# Nanobody swaps against an antibiotic biosynthesis monooxygenase

The target is an antibiotic biosynthesis monooxygenase from sordariomyceta: MASTTTTTTTTKSGEPERALPNFYQMPGSATVFLEEAKVDVHAITIINTFVLKSSNEAELFLENWQRDSDFMRKQYGMLSTQLHRALGEASNMFVNVTQWESTKAFREAFHNPEFQMHLKNFPAGTHVYPVLLKKIAMPNACTA

The starting nanobody, numbered sequentially along its chain: EVQLVESGGGLVQAGGSLRLSCVASGITLRGNQVAWYRQPPGNERDWVATILGRVTDDADSVKGRFTVSRDNAKNTLYLQMNSLEPEDTATYYCWDLRNAIWGQGTLVTVSS

Predicted complex (target, then binder):
């Protein structure tokens, strides 16, 4: 069976659908990410797993991610970002791994009104699973 | 049809208190992430405080002085502002994330 060519999901007017993503608590996380961000913790990793409605939304997602990244990279305390796409043809899953100086720095950037206004520009049907993490040092295995 | 209307701003002396209200119509605030922002004269709009469900958070500049709350029965967001300082002078705006909508703003002026 031949693979189906990707088609863009659009409204009846022909415009790509954009919407606020659905934020979900990652299974195994004790609280929602906003509660986790209230505790002042330094040297954190934030992982956002994005699951799109289908691979058809990938171009729109990447366009939006680039704009959000351009903003976030300028914010105080943003140390690094790396976007990944799940392996496999036509994957609809992306994972962004970011390093922040602190939860405080992340809160300031997240609540910046410019970023807040961008949130509705995700492809419709995007699910986001944010998790805030700190490194754990384990003898002879990894450092914090 | 969807709108947020702020009220309660005014002129107050430093050290005083004000309570701002944001009444929503055409949407329900229960369960939404809703927030207060402020724009000082000649400056950018800054985050003040956010409520999502029972979780609240506030900017360091207002921590301990301002309290955000929500009355779901009245579909209203509040900002209790205590120990006001001249630096708190700004137009205060209500923001609803789900609908990506701002209110019209209410002016707070704090005189020394």
């Amino acid at each position: 069976m031949a693979s189906t060519t990707t088609t863009t999901t659009t409204t009846k007017s022909g415009e790509p659908e954009r919407a606020l993503p659905n934020f979900y608590q990652m299974p195994g996380s004790a609280t929602v990410f906003l509660e986790e961000a209230k505790v002042d913790v330094h040297a954190i990793t934030i992982i956002n797993t994005f699951v799109l409605k289908s691979s058809n939304e990938a171009e729109l997602f990447l366009e939006n991610w680039q704009r959000d990244s351009d903003f976030m990279r300028k914010q105080y305390g943003m140390l690094s970002t790396q976007l990944h796409r799940a392996l496999g043809e036509a994957s609809n899953m992306f994972v962004n791994v970011t390093q922040w100086e602190s939860t405080k720095a992340f809160r300031e950037a997240f609540h910046n009104p410019e970023f807040q206004m961008h949130l509705k520009n995700f492809p419709a049907g995007t699910h986001v699973y944010p998790v805030l993490l700190k490194k754990i040092a384990m003898p002879n295995a990894c450092t914090a | 049809e969807v709108q947020l209307v702020e009220s309660g701003g005014g002129l107050v002396q430093a050290g005083g208190s004000l309570r701002l209200s944001c009444v929503a119509s055409g949407i329900t605030l229960r369960g939404n992430q809703v927030a207060w922002y402020r724009q000082p004269p000649g400056n950018e709009r800054d985050w003040v405080a956010t409520i999502l469900g029972r979780v609240t958070d506030d900017a360091d500049s207002v921590k301990g002085r301002f309290t955000v709350s929500r009355d779901n029965a009245k579909n209203t967001l509040y900002l209790q502002m205590n120990s006001l300082e001249p630096e708190d002078t700004a137009t205060y705006y209500c923001w609803d994330l789900r609908n990506a909508i701002w209110g019209q703003g209410t002016l707070v002026t704090v005189s020394s």

All structures and binding outcomes here are computed predictions, not measurements.

## Step 1: V55P+N99F

In the starting design, our first template, binder V55 rests against target E35, while binder N99 has no steady contact. Would ordering V55P+N99F give me a better binder?

Result: No, a far worse one is predicted, with no reliable pose. Proline may distort the CDR2 loop, though neither swap is tested alone.

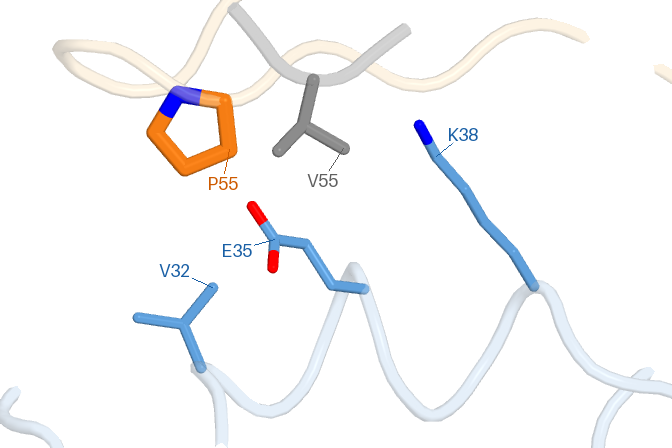
V55P near target V32, E35 and K38, with the old side chain gray, the new one orange and target residues blue. Each close-up shows one of several predicted models, with close polar atoms joined by dashes; the text follows the consensus of the predictions, so the two can differ.

## Step 2: L52P+D57K

Binder L52 touches target L34, and binder D57 meets target K38 and forms a salt bridge with R107. Does L52P+D57K compromise recognition?

Result: Yes, predicted recognition suffers badly, and no convincing pose emerges. Lysine is probably repelled by those positive target residues, and proline may strain the loop.

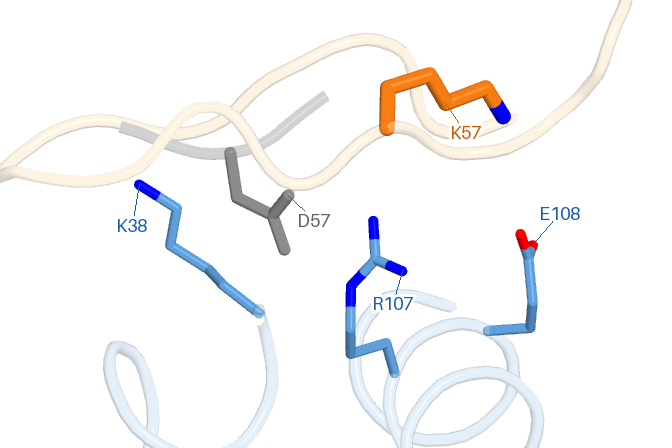
D57K overlaid on the template's pose, near target K38, R107 and E108.

## Step 3: T50V+V55I

In CDR2, binder T50 lies against target H111, and binder V55 against target E35. How would you describe the impact of T50V+V55I on binding?

Result: Positive, the prediction says, and this becomes the template. Both contacts persist, and binder I55 also reaches target V32. Binder W47 gains a hydrogen bond to target E108, although binder D46 now sits near that like charge and L52 loosens from target L34. Extra nonpolar contact may explain the gain.

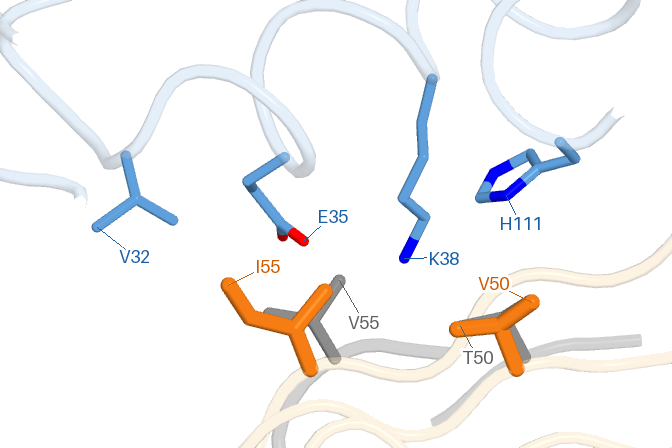
T50V+V55I with target V32, E35, K38 and H111.

## Step 4: D58G+L97F

A backbone hydrogen bond links binder D58 to target R107, while CDR3's L97 touches target L20 and L119. Would D58G+L97F give me a better binder than I have now?

Result: No, a much worse one is expected. Binder F97 meets target F23, Q116 and L119, but binder G58 only grazes target R107, and binder W47 loses its hydrogen bond. Flexible glycine may loosen CDR2, or the larger ring may shift the fit.

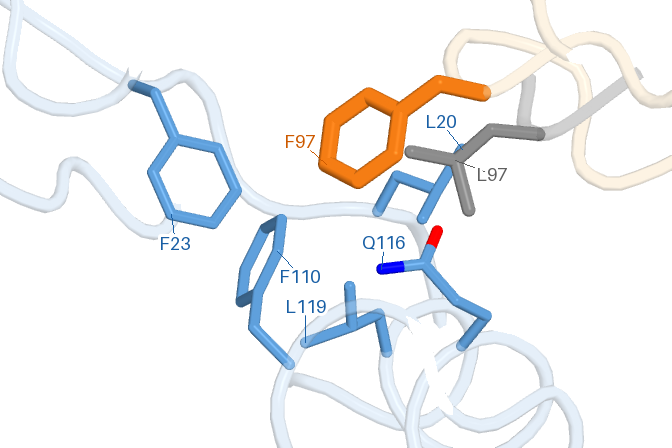
L97F among target L20, F23, F110, Q116 and L119.

## Step 5: V50P+L52F+D57I+L97A

Binder V50 touches target H111, L52 grazes target L34, D57 pairs with target R107, and L97 meets target L20 and L119. Does swapping all four compromise recognition?

Result: Yes, severely in the model, which finds no dependable pose. The loss of the salt bridge, a smaller CDR3 side chain and a rigid proline could each contribute.

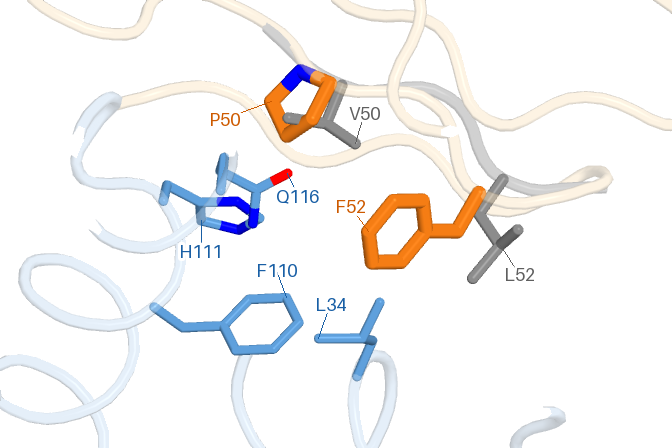
V50P+L52F overlaid on the template's pose, near target L34, F110, H111 and Q116.

## Step 6: D58Q+R98L

Binder D58 has its backbone bond to target R107, and binder R98 just brushes target L20. What is the impact of D58Q+R98L on binding?

Result: Strongly negative, by prediction. The binder cannot be placed with confidence, and the old contacts do not explain so large a drop.

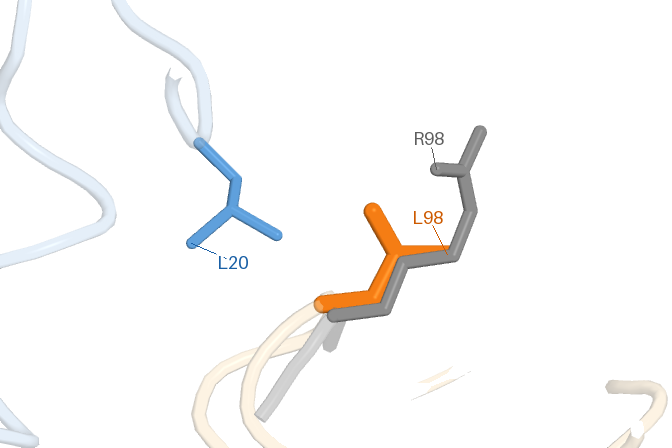
R98L beside target L20.

## Step 7: V50T+I55T+W95E+R98Y

Binder V50 touches target H111, I55 meets target V32 and E35, and R98 skims target L20. Binder W95 lies against target Q116 and M117, hydrogen-bonding to the former. Would these swaps give me a better binder?

Result: No, a far worse one is predicted, without a trustworthy pose. Replacing a large interface ring with a charge is probably costly, and the threonines also remove nonpolar surface.

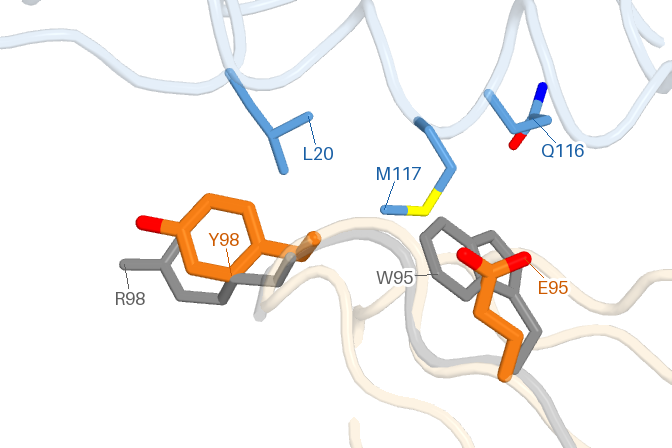
W95E+R98Y overlaid on the template's pose, near target L20, Q116 and M117.

## Step 8: T28I+V34L+G53R+I55V

Binder T28, V34 and G53 make no lasting contact, while I55 touches target V32 and E35. Does T28I+V34L+G53R+I55V compromise recognition?

Result: No, modelled recognition is about the same, and the template stays. The first three positions still make no steady contact. Binder V55 gives up target V32 while binder L52 regains target L34, small changes that may cancel.

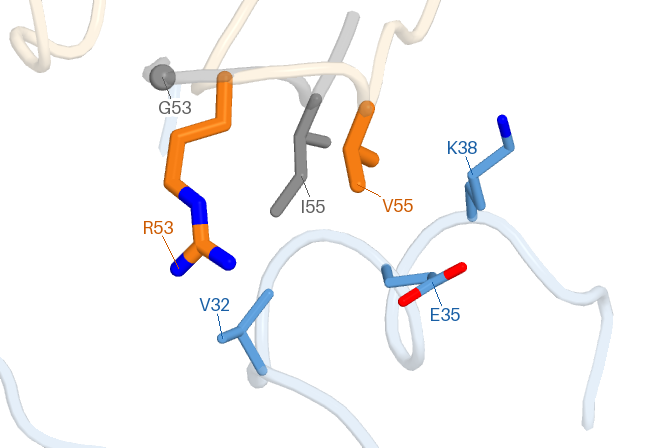
G53R+I55V with target V32, E35 and K38.

## Step 9: W95L+A100S

In CDR3, binder W95 engages target Q116 and M117, and binder A100 touches target K120. How would you describe the impact of W95L+A100S?

Result: Very negative for predicted binding. Binder S100 touches target M117 and K120, but binder L95 keeps only target M117. Leucine lacks tryptophan's broad face and hydrogen-bond donor, which plausibly accounts for much of the loss.

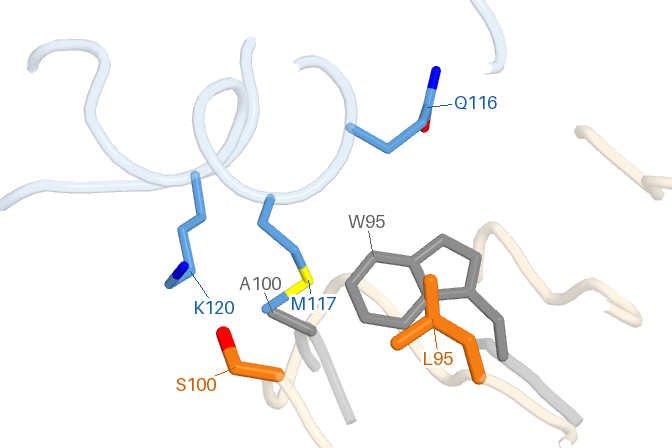
W95L+A100S with target Q116, M117 and K120.

## Step 10: V50N+D57W

Binder V50 rests on target H111, and binder D57 sits by target K38 and R107. Would ordering V50N+D57W give me a better binder?

Result: No, the computed outcome is far worse, with no settled pose. Tryptophan cannot form the salt bridge, and asparagine may be too polar for its site.

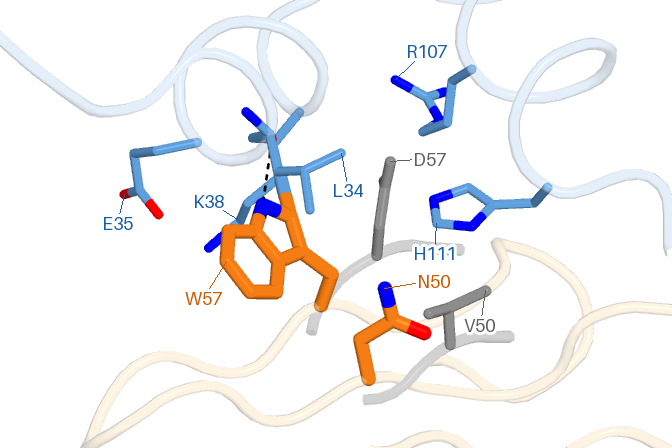
V50N+D57W with target L34, E35, K38, R107 and H111.

## Step 11: L52W+R98Q

Binder L52 hardly reaches target L34, and binder R98 only skims target L20. Does L52W+R98Q compromise recognition?

Result: No, predicted recognition improves, and both swaps enter the template. Binder W52 lies against target F23 and L34, while binder Q98 settles onto target L20. The large ring probably covers a hydrophobic patch that leucine leaves open, though either swap could drive the gain.

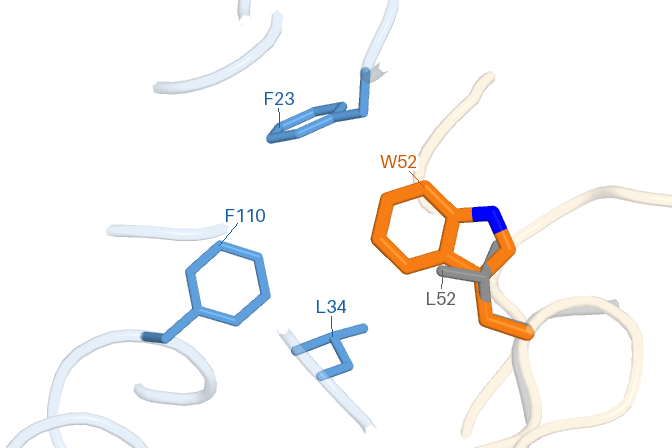
L52W with target F23, L34 and F110.

## Step 12: Q33L+V50L+G53L+I55V

Binder Q33, in CDR1, hydrogen-bonds to target Q116. Binder V50 touches target H111, G53 has no steady partner, and I55 meets target V32 and E35. What impact do these swaps have on binding?

Result: A positive one is predicted, making this the template. Binder L33 meets target F110 and Q116, and binder L53 nestles against target F23, F33 and L34. Binder L50 keeps target H111, and V55 touches target L34 and E35.

Elsewhere in the binder, W52 reaches target F110, Y37 hydrogen-bonds to target Q116, and D60 forms a salt bridge with target R107, while W47 lets go of target E108. Fuller coverage of the hydrophobic patch likely helps, but no single swap can be credited.

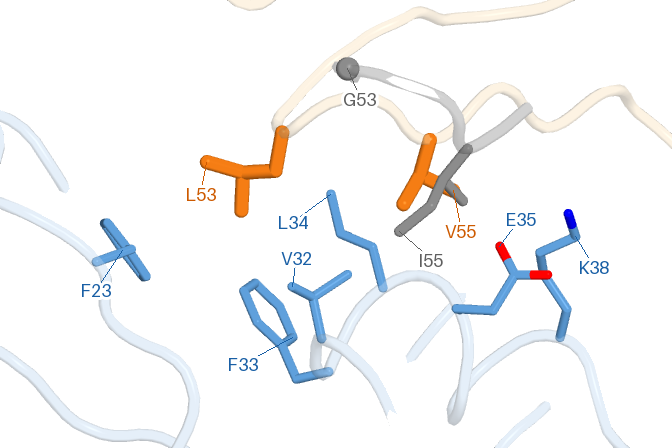
G53L+I55V with target F23, V32, F33, L34, E35 and K38.

## Step 13: W52L+L97R

Binder W52 covers target F23, L34 and F110. Binder L97 now lies along target Q116, M117 and K120, with a backbone bond to the last. Would W52L+L97R give me a better binder?

Result: No, a much worse one is expected, and its pose is uncertain. Leucine may underfill the patch, and target K120 may repel the arginine.

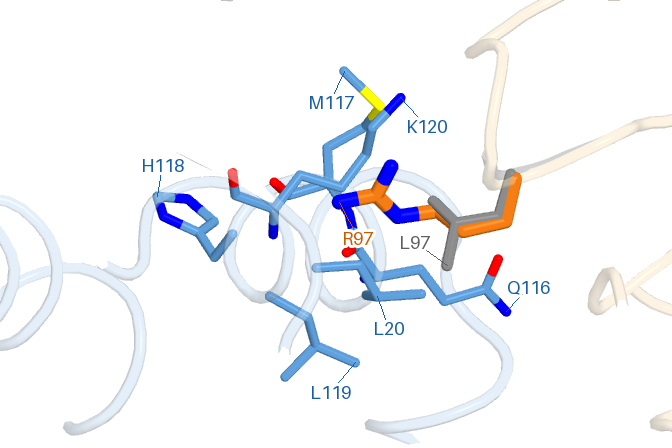
L97R overlaid on the template's pose, near target L20, Q116, M117, H118, L119 and K120.

## Step 14: L33Q+L50I+V55T+D58E

Binder L33 touches target F110 and Q116, L50 meets target H111, V55 meets target L34 and E35, and D58 has its backbone bond to target R107. Do these swaps compromise recognition?

Result: Yes, predicted recognition falls sharply. Binder I50 and E58 keep their contacts, and T55 hydrogen-bonds to target E35 but leaves L34. Binder Q33 only brushes target L20, and binder L53 loses target F23 and F33. The new polar contact apparently cannot repay the lost hydrophobic burial.

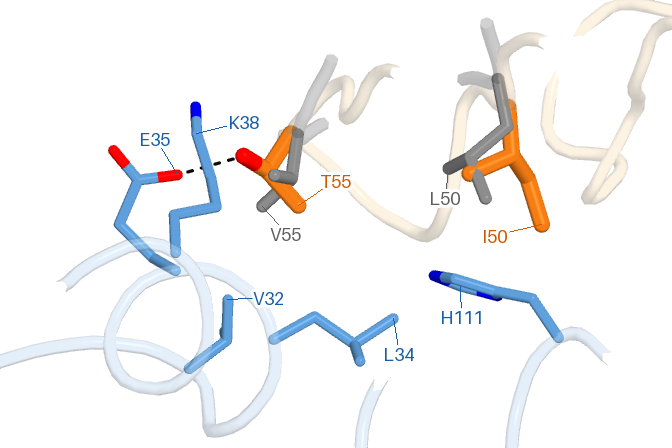
L50I+V55T with target V32, L34, E35, K38 and H111.

## Step 15: L50I+L97D

Binder L50 rests on target H111, and binder L97 on target Q116, M117 and K120. How would you describe the impact of L50I+L97D?

Result: Heavily negative in the model, leaving no credible pose. Despite the nearby target lysine, burying aspartate's charge is probably costly, and isoleucine's branching may also matter.

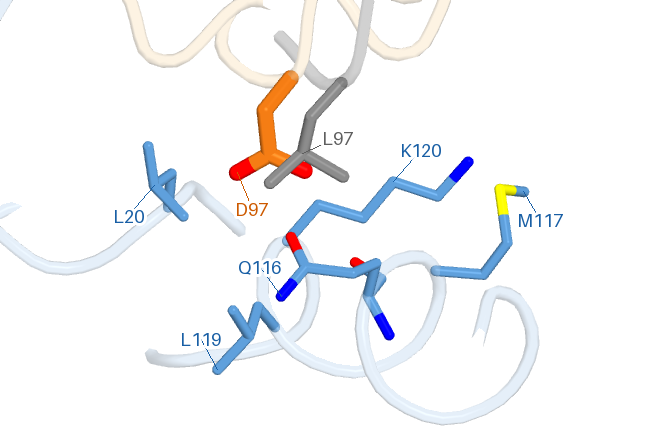
L97D with target L20, Q116, M117, L119 and K120.

## Step 16: L33Y+W52L+L53N+Q98N

Binder L33, W52 and L53 together cover target F23, F33, L34, F110 and Q116. Binder Q98 touches target L20 and has a backbone bond to K120. Would ordering these swaps give me a better binder?

Result: No, a far worse one is predicted. Binder Y33 hydrogen-bonds to target H111 but leaves F110. Binder L52 keeps only target L34, N98 keeps only target L20, and N53 loses steady contact. Uncovering the target's phenylalanines is a likely cause.

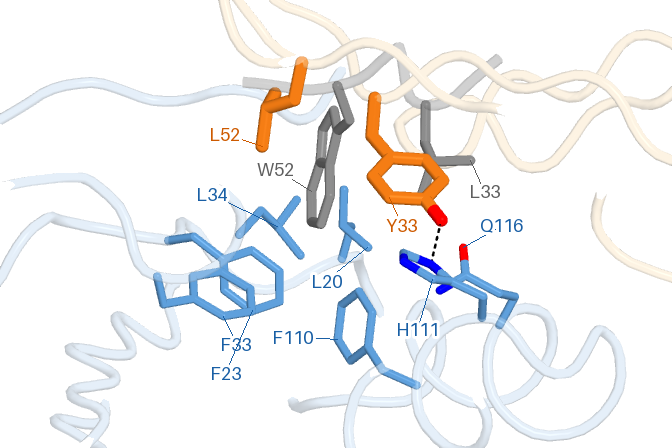
L33Y+W52L with target L20, F23, F33, L34, F110, H111 and Q116.

## Step 17: D57Y+L97I

Binder D57 touches target K38 and pairs with R107, while binder L97 lines target Q116, M117 and K120. Does D57Y+L97I compromise recognition?

Result: Yes, computed recognition is badly compromised, with no reliable pose. Losing the salt bridge is the likelier cause, though even isoleucine's modest change of shape may contribute.

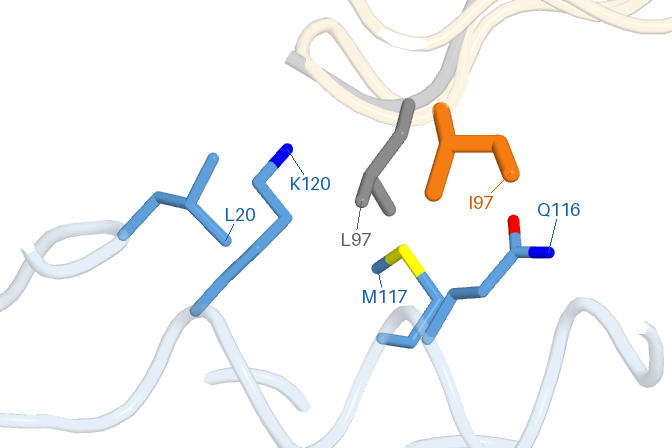
L97I overlaid on the template's pose, near target L20, Q116, M117 and K120.

## Which design comes out best?

The design from step 12 is predicted to bind far better than the start, with a confidently modelled interface. It carries Q33L+T50L+L52W+G53L+R98Q, with position 55 back at valine.

Its sequence is: EVQLVESGGGLVQAGGSLRLSCVASGITLRGNLVAWYRQPPGNERDWVALIWLRVTDDADSVKGRFTVSRDNAKNTLYLQMNSLEPEDTATYYCWDLQNAIWGQGTLVTVSS

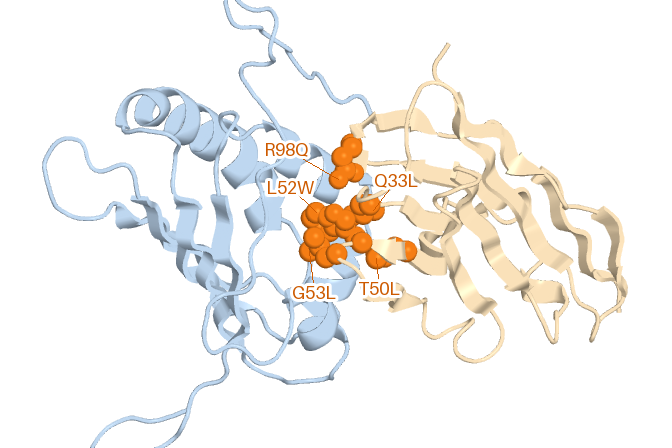
The final complex, with the target pale blue, the binder pale orange and side chains that differ from the start as orange spheres.

## What does this target want from a binder?

The predictions favor broad hydrophobic cover of target F23, F33, L34 and F110, supplied by binder L33, W52 and L53. Alongside, they favor leucine at binder position 50, against target H111, and valine or isoleucine at binder position 55.

Target R107 suits acidic partners, here binder D57 and D60, with D58 adding a backbone bond. The target stretch from H111 to K120 suits binder Y37 and W95, aromatics that also hydrogen-bond, together with L97 and Q98. Framework W47 and W102 add further aromatic contact.

Because swaps always come in groups, the cautions are inferences. The predictions argue against prolines in CDR2, polar residues at binder positions 33, 50 and 55, shrinking binder W52 or making L53 polar, and replacing binder D57, D58, W95 or L97.